Engineer: This site on a Chlorophyta ferroxidase is mostly the face of a β-sheet, where greasy side chains lie among hydroxyls, charges and exposed backbone. A helical minibinder must cover the greasy parts without stranding polar groups away from water.

The target sequence is MESVSEKMEAYVEENDVEGGDVEYSQGVLTVRLGPKGTFVVNKQTPNRQIWLSSPVSGPFRFDFASGRWVYHRDGRDLVRQLEEEVGGLVGAPLRLD

The 80-residue starting binder is GSPKIEEMRRLLQAFIDEFGELSSDMERFARLMKELIDRLAGYERFSERVRREAYAILDALAKEYPLGIPLIERIKRIIQ

The predicted pose of the binder on its target:
Amino acid sequence: MESVSEKMEAYVEENDVEGGDVEYSQGVLTVRLGPKGTFVVNKQTPNRQIWLSSPVSGPFRFDFASGRWVYHRDGRDLVRQLEEEVGGLVGAPLRLD
Amino acid sequence: GSPKIEEMRRLLQAFIDEFGELSSDMERFARLMKELIDRLAGYERFSERVRREAYAILDALAKEYPLGIPLIERIKRIIQ
């Protein structure tokens, strides 16, 4: 989560995202993209889950499996989803790995 | 009801299905959101006063429940 937060901060700054702001506090990552929307990512360490609330796709709970964070219904990967959705809203490639 | 109310209920239900019973905080947030949507359902149209009052409630909830921010942003657009 700290690595994701740092990369997201750099990305928002590098792309001069209007209204962009990234905050990570107490296991909650908040990525504000101004009028494009806000993502909230909440780590649930006791359950080994990460909860995503996306302005693009809505709510997801990801479980840790095989070194990745995976959604049980369709197998989507959290990191890939963030790259695709944030990158799509901003219009520039985002790498979080 | 109205298409706006139905969409708000659909969005809240998706939130509840994923998060709503996982903690007392998320249960309280979901309940308060449902109460607001139910109150809005009692109007045929949203006057400027009703919109202003709803926005004030939604802003307070967003401050207290960060995980709810994206849902609240979507609901604000529907009310607008």

Analyst: Every structure and binding outcome here is a computer prediction, not a measurement. Each candidate is built on the running best and compared with it.

Engineer: What does Phe19→Trp do? This phenylalanine in the binder's first helix rests against target Trp51, Pro59, Phe60 and Arg61.

Analyst: Predicted binding is essentially unchanged, so the starting design stays. The larger ring reaches target Leu52 and Ser53 but leaves Arg61, apparently an even trade.

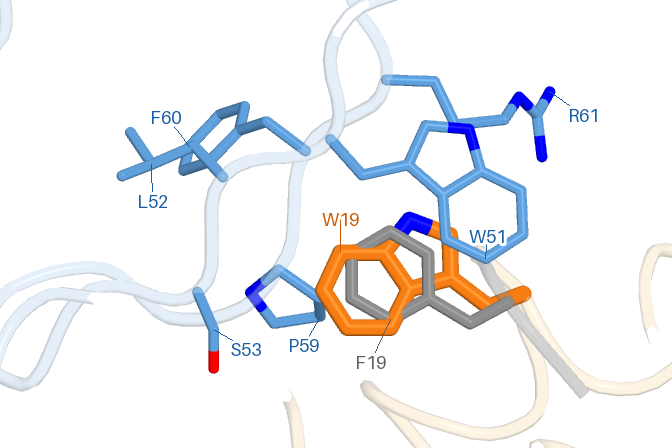
Binder Phe19→Trp near target Trp51, Pro59 and Arg61, with the old side chain gray, the new one orange and target residues blue. Each close-up shows one of several predicted models, with close polar atoms joined by dashes; the text goes by what most predictions agree on, which may be fewer bonds.

Engineer: In the binder's fourth helix, Glu73 hydrogen-bonds to target Thr38, including its backbone. What about Glu73→Ile?

Analyst: It is predicted to bind much worse. Isoleucine only grazes Thr38, and its hydrocarbon side chain cannot replace those hydrogen bonds, which probably explains the loss.

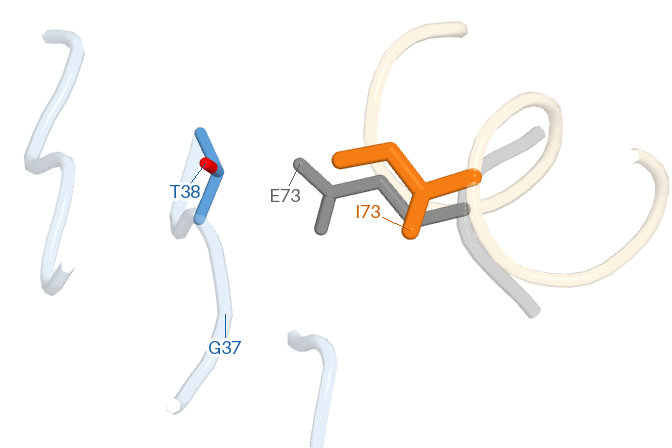
Binder Glu73→Ile beside target Gly37 and Thr38.

Engineer: Take Leu67→Phe with Pro70→Asn. Both original residues contact target Val40 and Ser53. Leu67 also meets Trp51, and its backbone hydrogen-bonds to Ser53.

Analyst: The pair underperforms badly in silico, and the binder has no reliable placement. A bulkier ring might crowd the sheet, or a polar amide might suit Val40 poorly, but the effects cannot be separated.

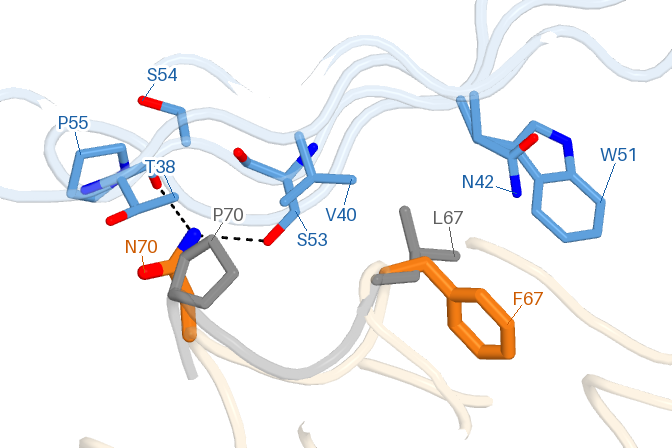
Binder Leu67→Phe and Pro70→Asn with target Val40, Trp51 and Ser53.

Engineer: And Pro70→Ala alone, at that same contact with target Val40 and Ser53?

Analyst: That is expected to hurt. Alanine keeps Ser53 and meets Ser54 and Pro55, but loses Val40, which binder Ile69 now touches. Proline's ring may fill this spot better or hold the local backbone in a useful shape.

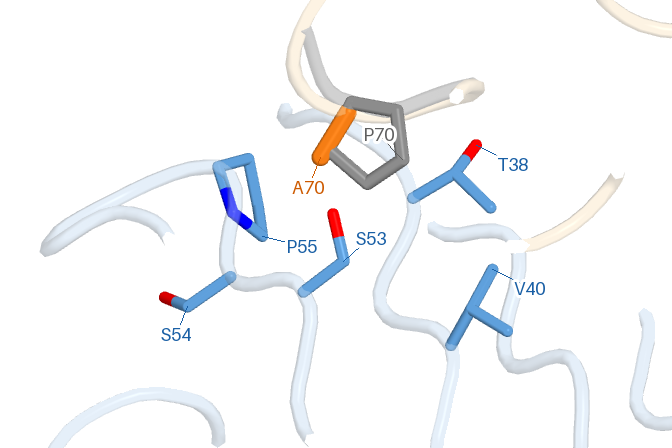
Binder Pro70→Ala near target Val40, Ser53, Ser54 and Pro55.

Engineer: Next is Glu18→Trp with Leu67→Ile. Glu18 lies against target Pro59 and Tyr71, hydrogen-bonds to Tyr71 and the Arg61 backbone, and forms a salt bridge with Arg61. Leu67 covers Val40, Trp51 and Ser53.

Analyst: Predicted binding is sharply reduced, with no dependable docked arrangement. Losing the carboxylate's polar network is a plausible cause, though this candidate cannot apportion the blame.

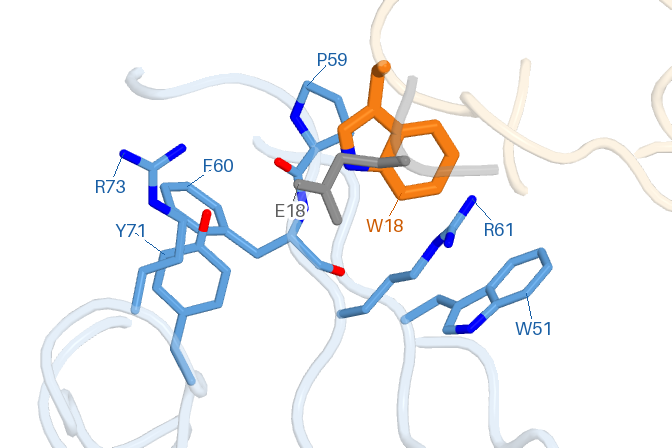
Binder Glu18→Trp with target Pro59, Arg61 and Tyr71.

Engineer: How does Glu73→Met fare in place of the hydrogen bonds to target Thr38?

Analyst: It is predicted to bind worse, though by less than isoleucine. Methionine skims target Gly34, Gly37 and Thr38. Its flexible chain may fit more easily, but neither replacement supplies the polar partner Thr38 seems to need.

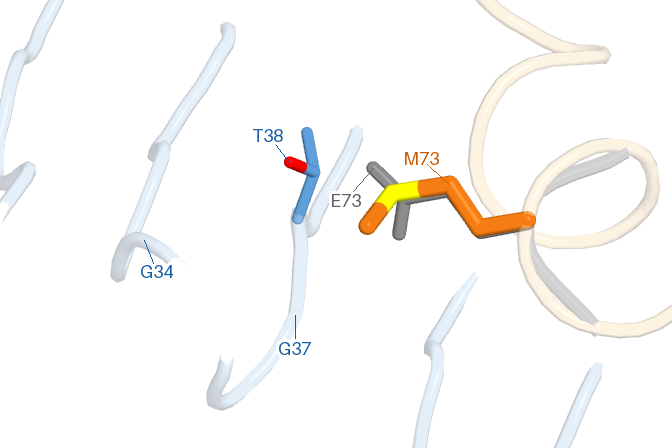
Binder Glu73→Met near target Gly34, Gly37 and Thr38.

Engineer: Glu18→Lys reverses the charge facing target Arg61 and Tyr71. What follows?

Analyst: It underperforms in silico. Lysine keeps target Pro59 and hydrogen-bonds to the Ser57 backbone, but the links to Arg61 and Tyr71 vanish. Binder Leu22 also leaves Trp51 and Arg61. Losing the salt bridge and bringing like charges together probably shifts the binder.

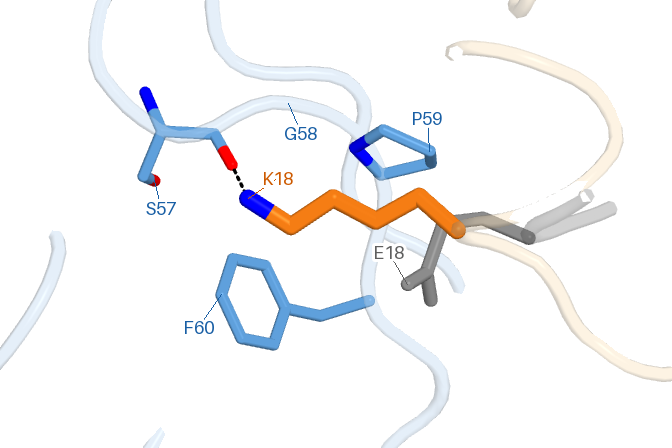
Binder Glu18→Lys near target Ser57 and Pro59, with the old binder laid onto the new pose.

Engineer: Glu18→Asp keeps the negative charge that pairs with target Arg61, on a shorter side chain.

Analyst: It is expected to hurt severely, and no trustworthy pose emerges. Charge alone seems insufficient: glutamate's extra methylene probably lets it reach Arg61 and Tyr71 together. Why aspartate fares worse than lysine is unclear.

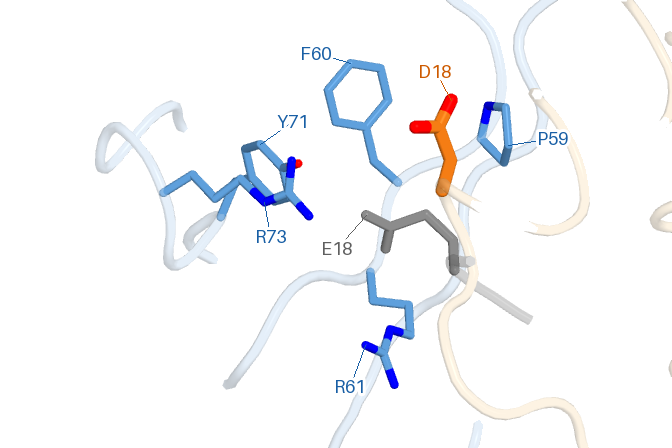
Binder Glu18→Asp with target Pro59, Arg61 and Tyr71.

Engineer: Binder Ala14, in the first helix, only brushes target Pro59. What does Ala14→Tyr give?

Analyst: Predicted binding is about the same, and the mutation is not kept. Binder Glu18 gains contact with target Phe60 and Arg61, but the tyrosine itself still only brushes Pro59, so its bulk seems to go unused.

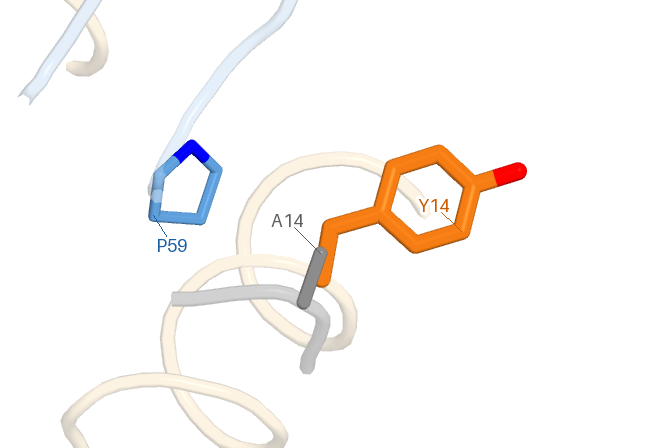
Binder Ala14→Tyr beside target Pro59.

Engineer: Consider Glu18→Lys with Glu73→Asn, changing the partners of target Arg61 and Tyr71 on one side and Thr38 on the other.

Analyst: This candidate is predicted to bind far worse, and its position on the target is uncertain. The drop exceeds that for lysine alone, suggesting that the shorter, neutral asparagine cannot stand in for Glu73, at least in this combination.

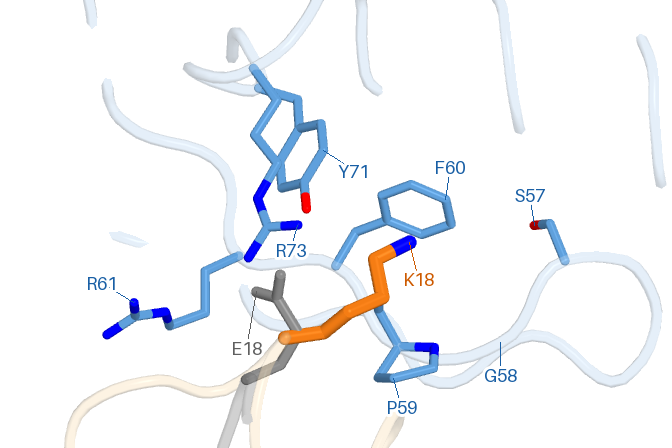
Binder Glu18→Lys near target Pro59, Arg61 and Tyr71, with the variant laid onto the earlier design's pose.

Engineer: What about Ala14→Ile, at that faint contact with target Pro59?

Analyst: It outperforms the starting design in silico and becomes the running best. Isoleucine settles against Pro59, while binder Leu67 exchanges its packing against target Ser53 for Asn42. Glu18 gains the same contacts as it does with Tyr14, so the likelier explanation is a compact, branched side chain fitting the proline ring.

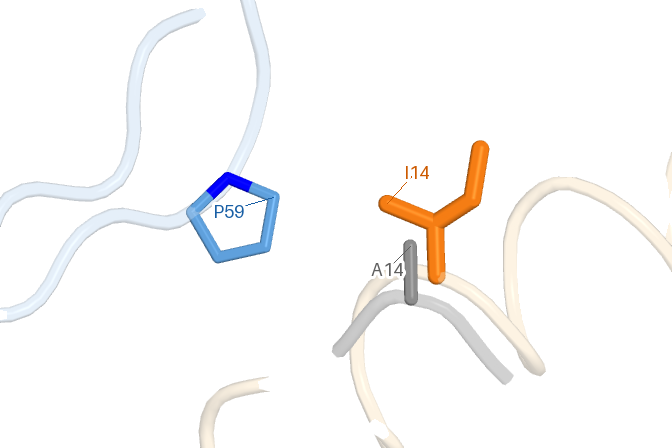
Binder Ala14→Ile beside target Pro59.

Engineer: With Ile14 in place, take Glu18→Arg and Met26→Ile. Glu18 has its network around target Arg61 and Tyr71, and Met26, in the second helix, just reaches Trp51.

Analyst: Predicted binding is greatly reduced. Ile26 makes fuller contact with Trp51, and Arg18 has hydrogen bonds involving backbone at Pro59 and Arg61, but the salt bridge and Tyr71 bond are gone. That loss is the likely cause, although Ile26's own effect is unknown.

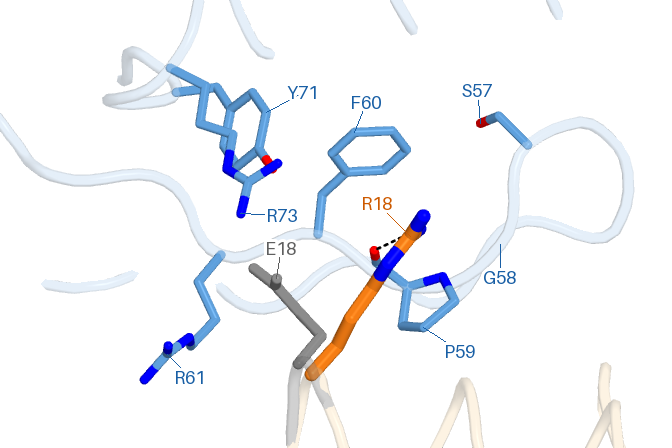
Binder Glu18→Arg with target Pro59, Arg61 and Tyr71.

Engineer: Binder Pro66, in the fourth helix, lightly touches target Val28 and Val40. How does Pro66→Leu compare?

Analyst: Predicted binding holds roughly level, so proline stays. Leucine is just as peripheral to both valines and seems to bury little extra surface.

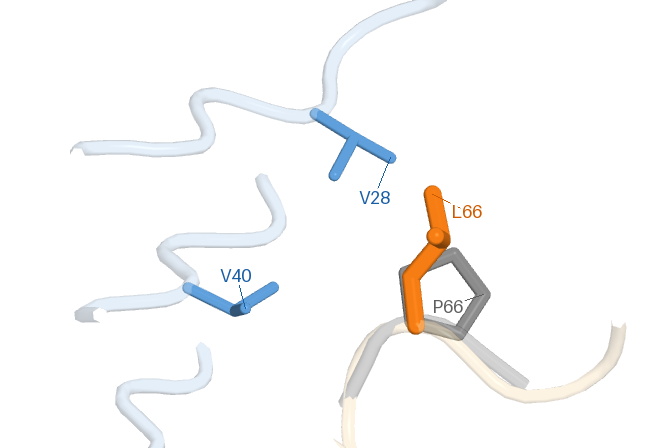
Binder Pro66→Leu near target Val28 and Val40.

Engineer: Ile69→Leu swaps isomers where the binder rests on target Thr38 and Val40.

Analyst: The swap is expected to hurt. Leucine retains Thr38 but loses Val40. Isoleucine branches closer to the backbone, which may be what lets it cover both.

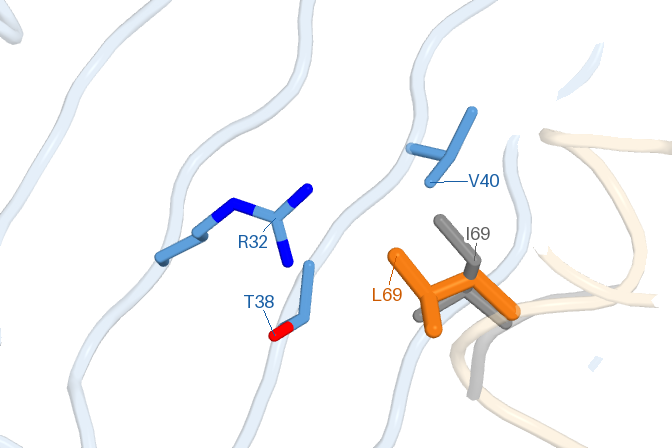
Binder Ile69→Leu with target Thr38 and Val40.

Engineer: And Leu67→Ile by itself? Leu67 now sits against target Val40, Asn42 and Trp51, with its backbone bonded to Ser53.

Analyst: Predicted binding hardly moves, and leucine is retained. Isoleucine keeps Val40, Trp51 and the backbone hydrogen bond, trading Asn42 for contact with Ser53. That tolerance points to Trp18 as the main problem in the earlier pair, though that candidate lacks Ile14.

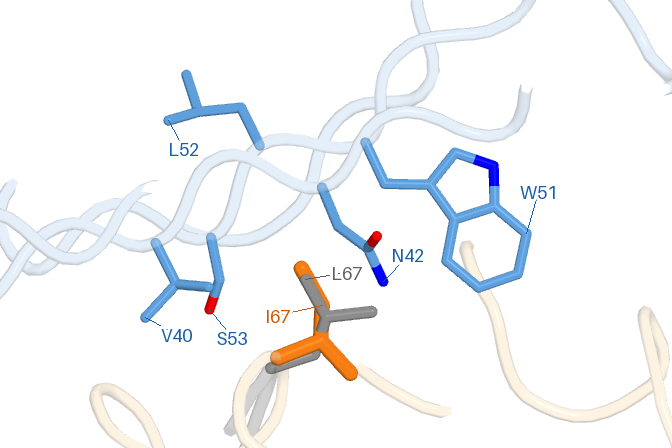
Binder Leu67→Ile with target Val40, Asn42, Trp51 and Ser53.

Engineer: Pro66→Phe puts an aromatic ring at the light contact with target Val28 and Val40. What happens?

Analyst: It is predicted to bind worse. Phenylalanine does press against both valines, while binder Leu67 loses target Asn42. The ring may nudge its neighbor out of position, but the contacts do not clearly explain the result.

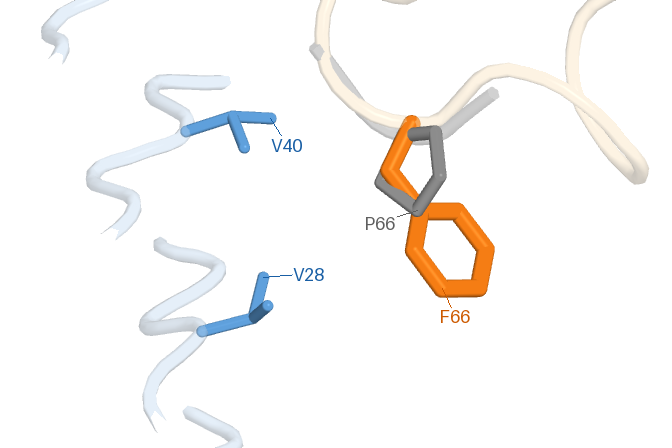
Binder Pro66→Phe near target Val28 and Val40.

Engineer: Now Glu18→Phe with Arg74→Gln. Glu18 bonds to target Arg61 and Tyr71, while binder Arg74, in the fourth helix, grazes Pro55.

Analyst: Together they underperform by a wide margin in silico. Phe18 lies against target Pro59 and Phe60 with none of the polar bonds, and Gln74 makes no lasting contact. The other mutations at position 18 suggest that losing glutamate dominates, but Gln74 may contribute.

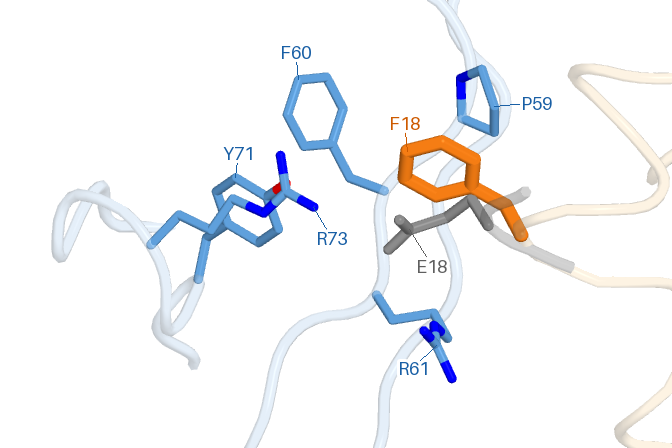
Binder Glu18→Phe with target Pro59, Phe60, Arg61 and Tyr71.

Engineer: Binder Phe15, in the first helix, has only a glancing contact with target Pro59. What does Phe15→Tyr change?

Analyst: Predicted binding is improved, and Tyr15 joins Ile14 in the running best. It hydrogen-bonds to target Ser53 and nestles against Ser53 and Pro59, while binder Ser23 gains Trp51. The added hydroxyl probably finds a polar partner without sacrificing the ring's hydrophobic surface.

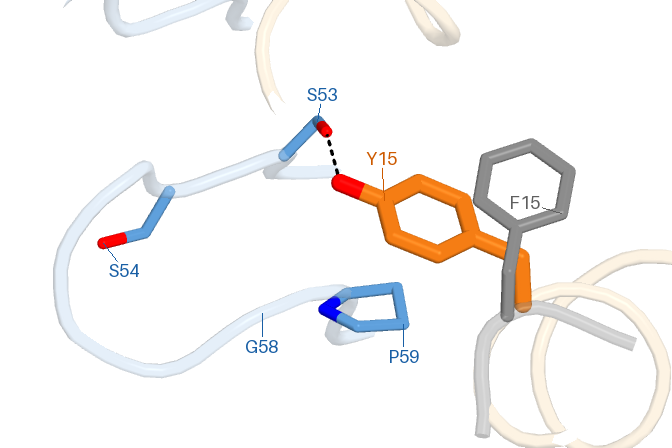
Binder Phe15→Tyr with target Ser53 and Pro59.

Engineer: What about Leu22→Phe with Pro66→Ala? Leu22, in a binder loop, contacts target Trp51 and Arg61, and Pro66 now rests on Val28.

Analyst: The pair is predicted to bind better, and both are kept. Phe22 meets the same Trp51 and Arg61, Ala66 only skims Val28 and Val40, and binder Pro70 regains Val40, lost when Tyr15 comes in. An aromatic ring could suit the indole and guanidinium groups, or alanine could let the helix settle. Neither mutation is tested alone, so neither can take the credit.

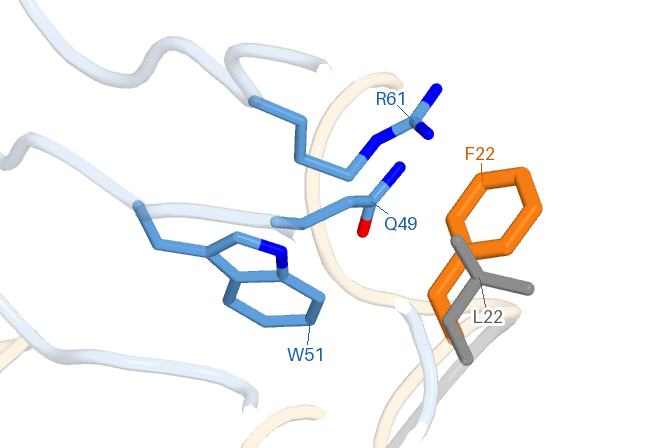
Binder Leu22→Phe with target Trp51 and Arg61.

Engineer: Which design comes out best overall?

Analyst: The one carrying Ala14→Ile, Phe15→Tyr, Leu22→Phe and Pro66→Ala. It is predicted to bind far better than the start, with a confidently modelled interface.

Its sequence is GSPKIEEMRRLLQIYIDEFGEFSSDMERFARLMKELIDRLAGYERFSERVRREAYAILDALAKEYALGIPLIERIKRIIQ

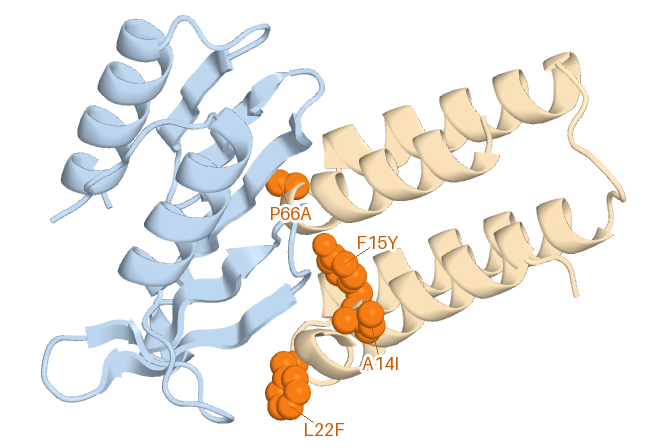
The whole final complex, with the target pale blue, the binder pale orange and side chains that differ from the start as orange spheres.

Engineer: So what does this target want from a binder?

Analyst: The predictions favor glutamates at binder positions 18 and 73, the first reaching target Arg61 and Tyr71, the second hydrogen-bonding to Thr38. Around target Pro59 they favor a branched hydrophobic residue at 14 and tyrosine at 15, whose hydroxyl reaches Ser53. Target Trp51 is covered by an aromatic residue at 19 and by position 22, where phenylalanine is supported only together with Ala66. Over target Val40, they favor leucine or isoleucine at 67, isoleucine at 69 and proline at 70.

They argue against shortening Glu18 or reversing its charge, replacing either glutamate with a hydrophobic residue, trimming Pro70, moving the branch of Ile69, and putting phenylalanine at 66. Extra contact appears to help only when the side chain fits and the polar anchors stay intact.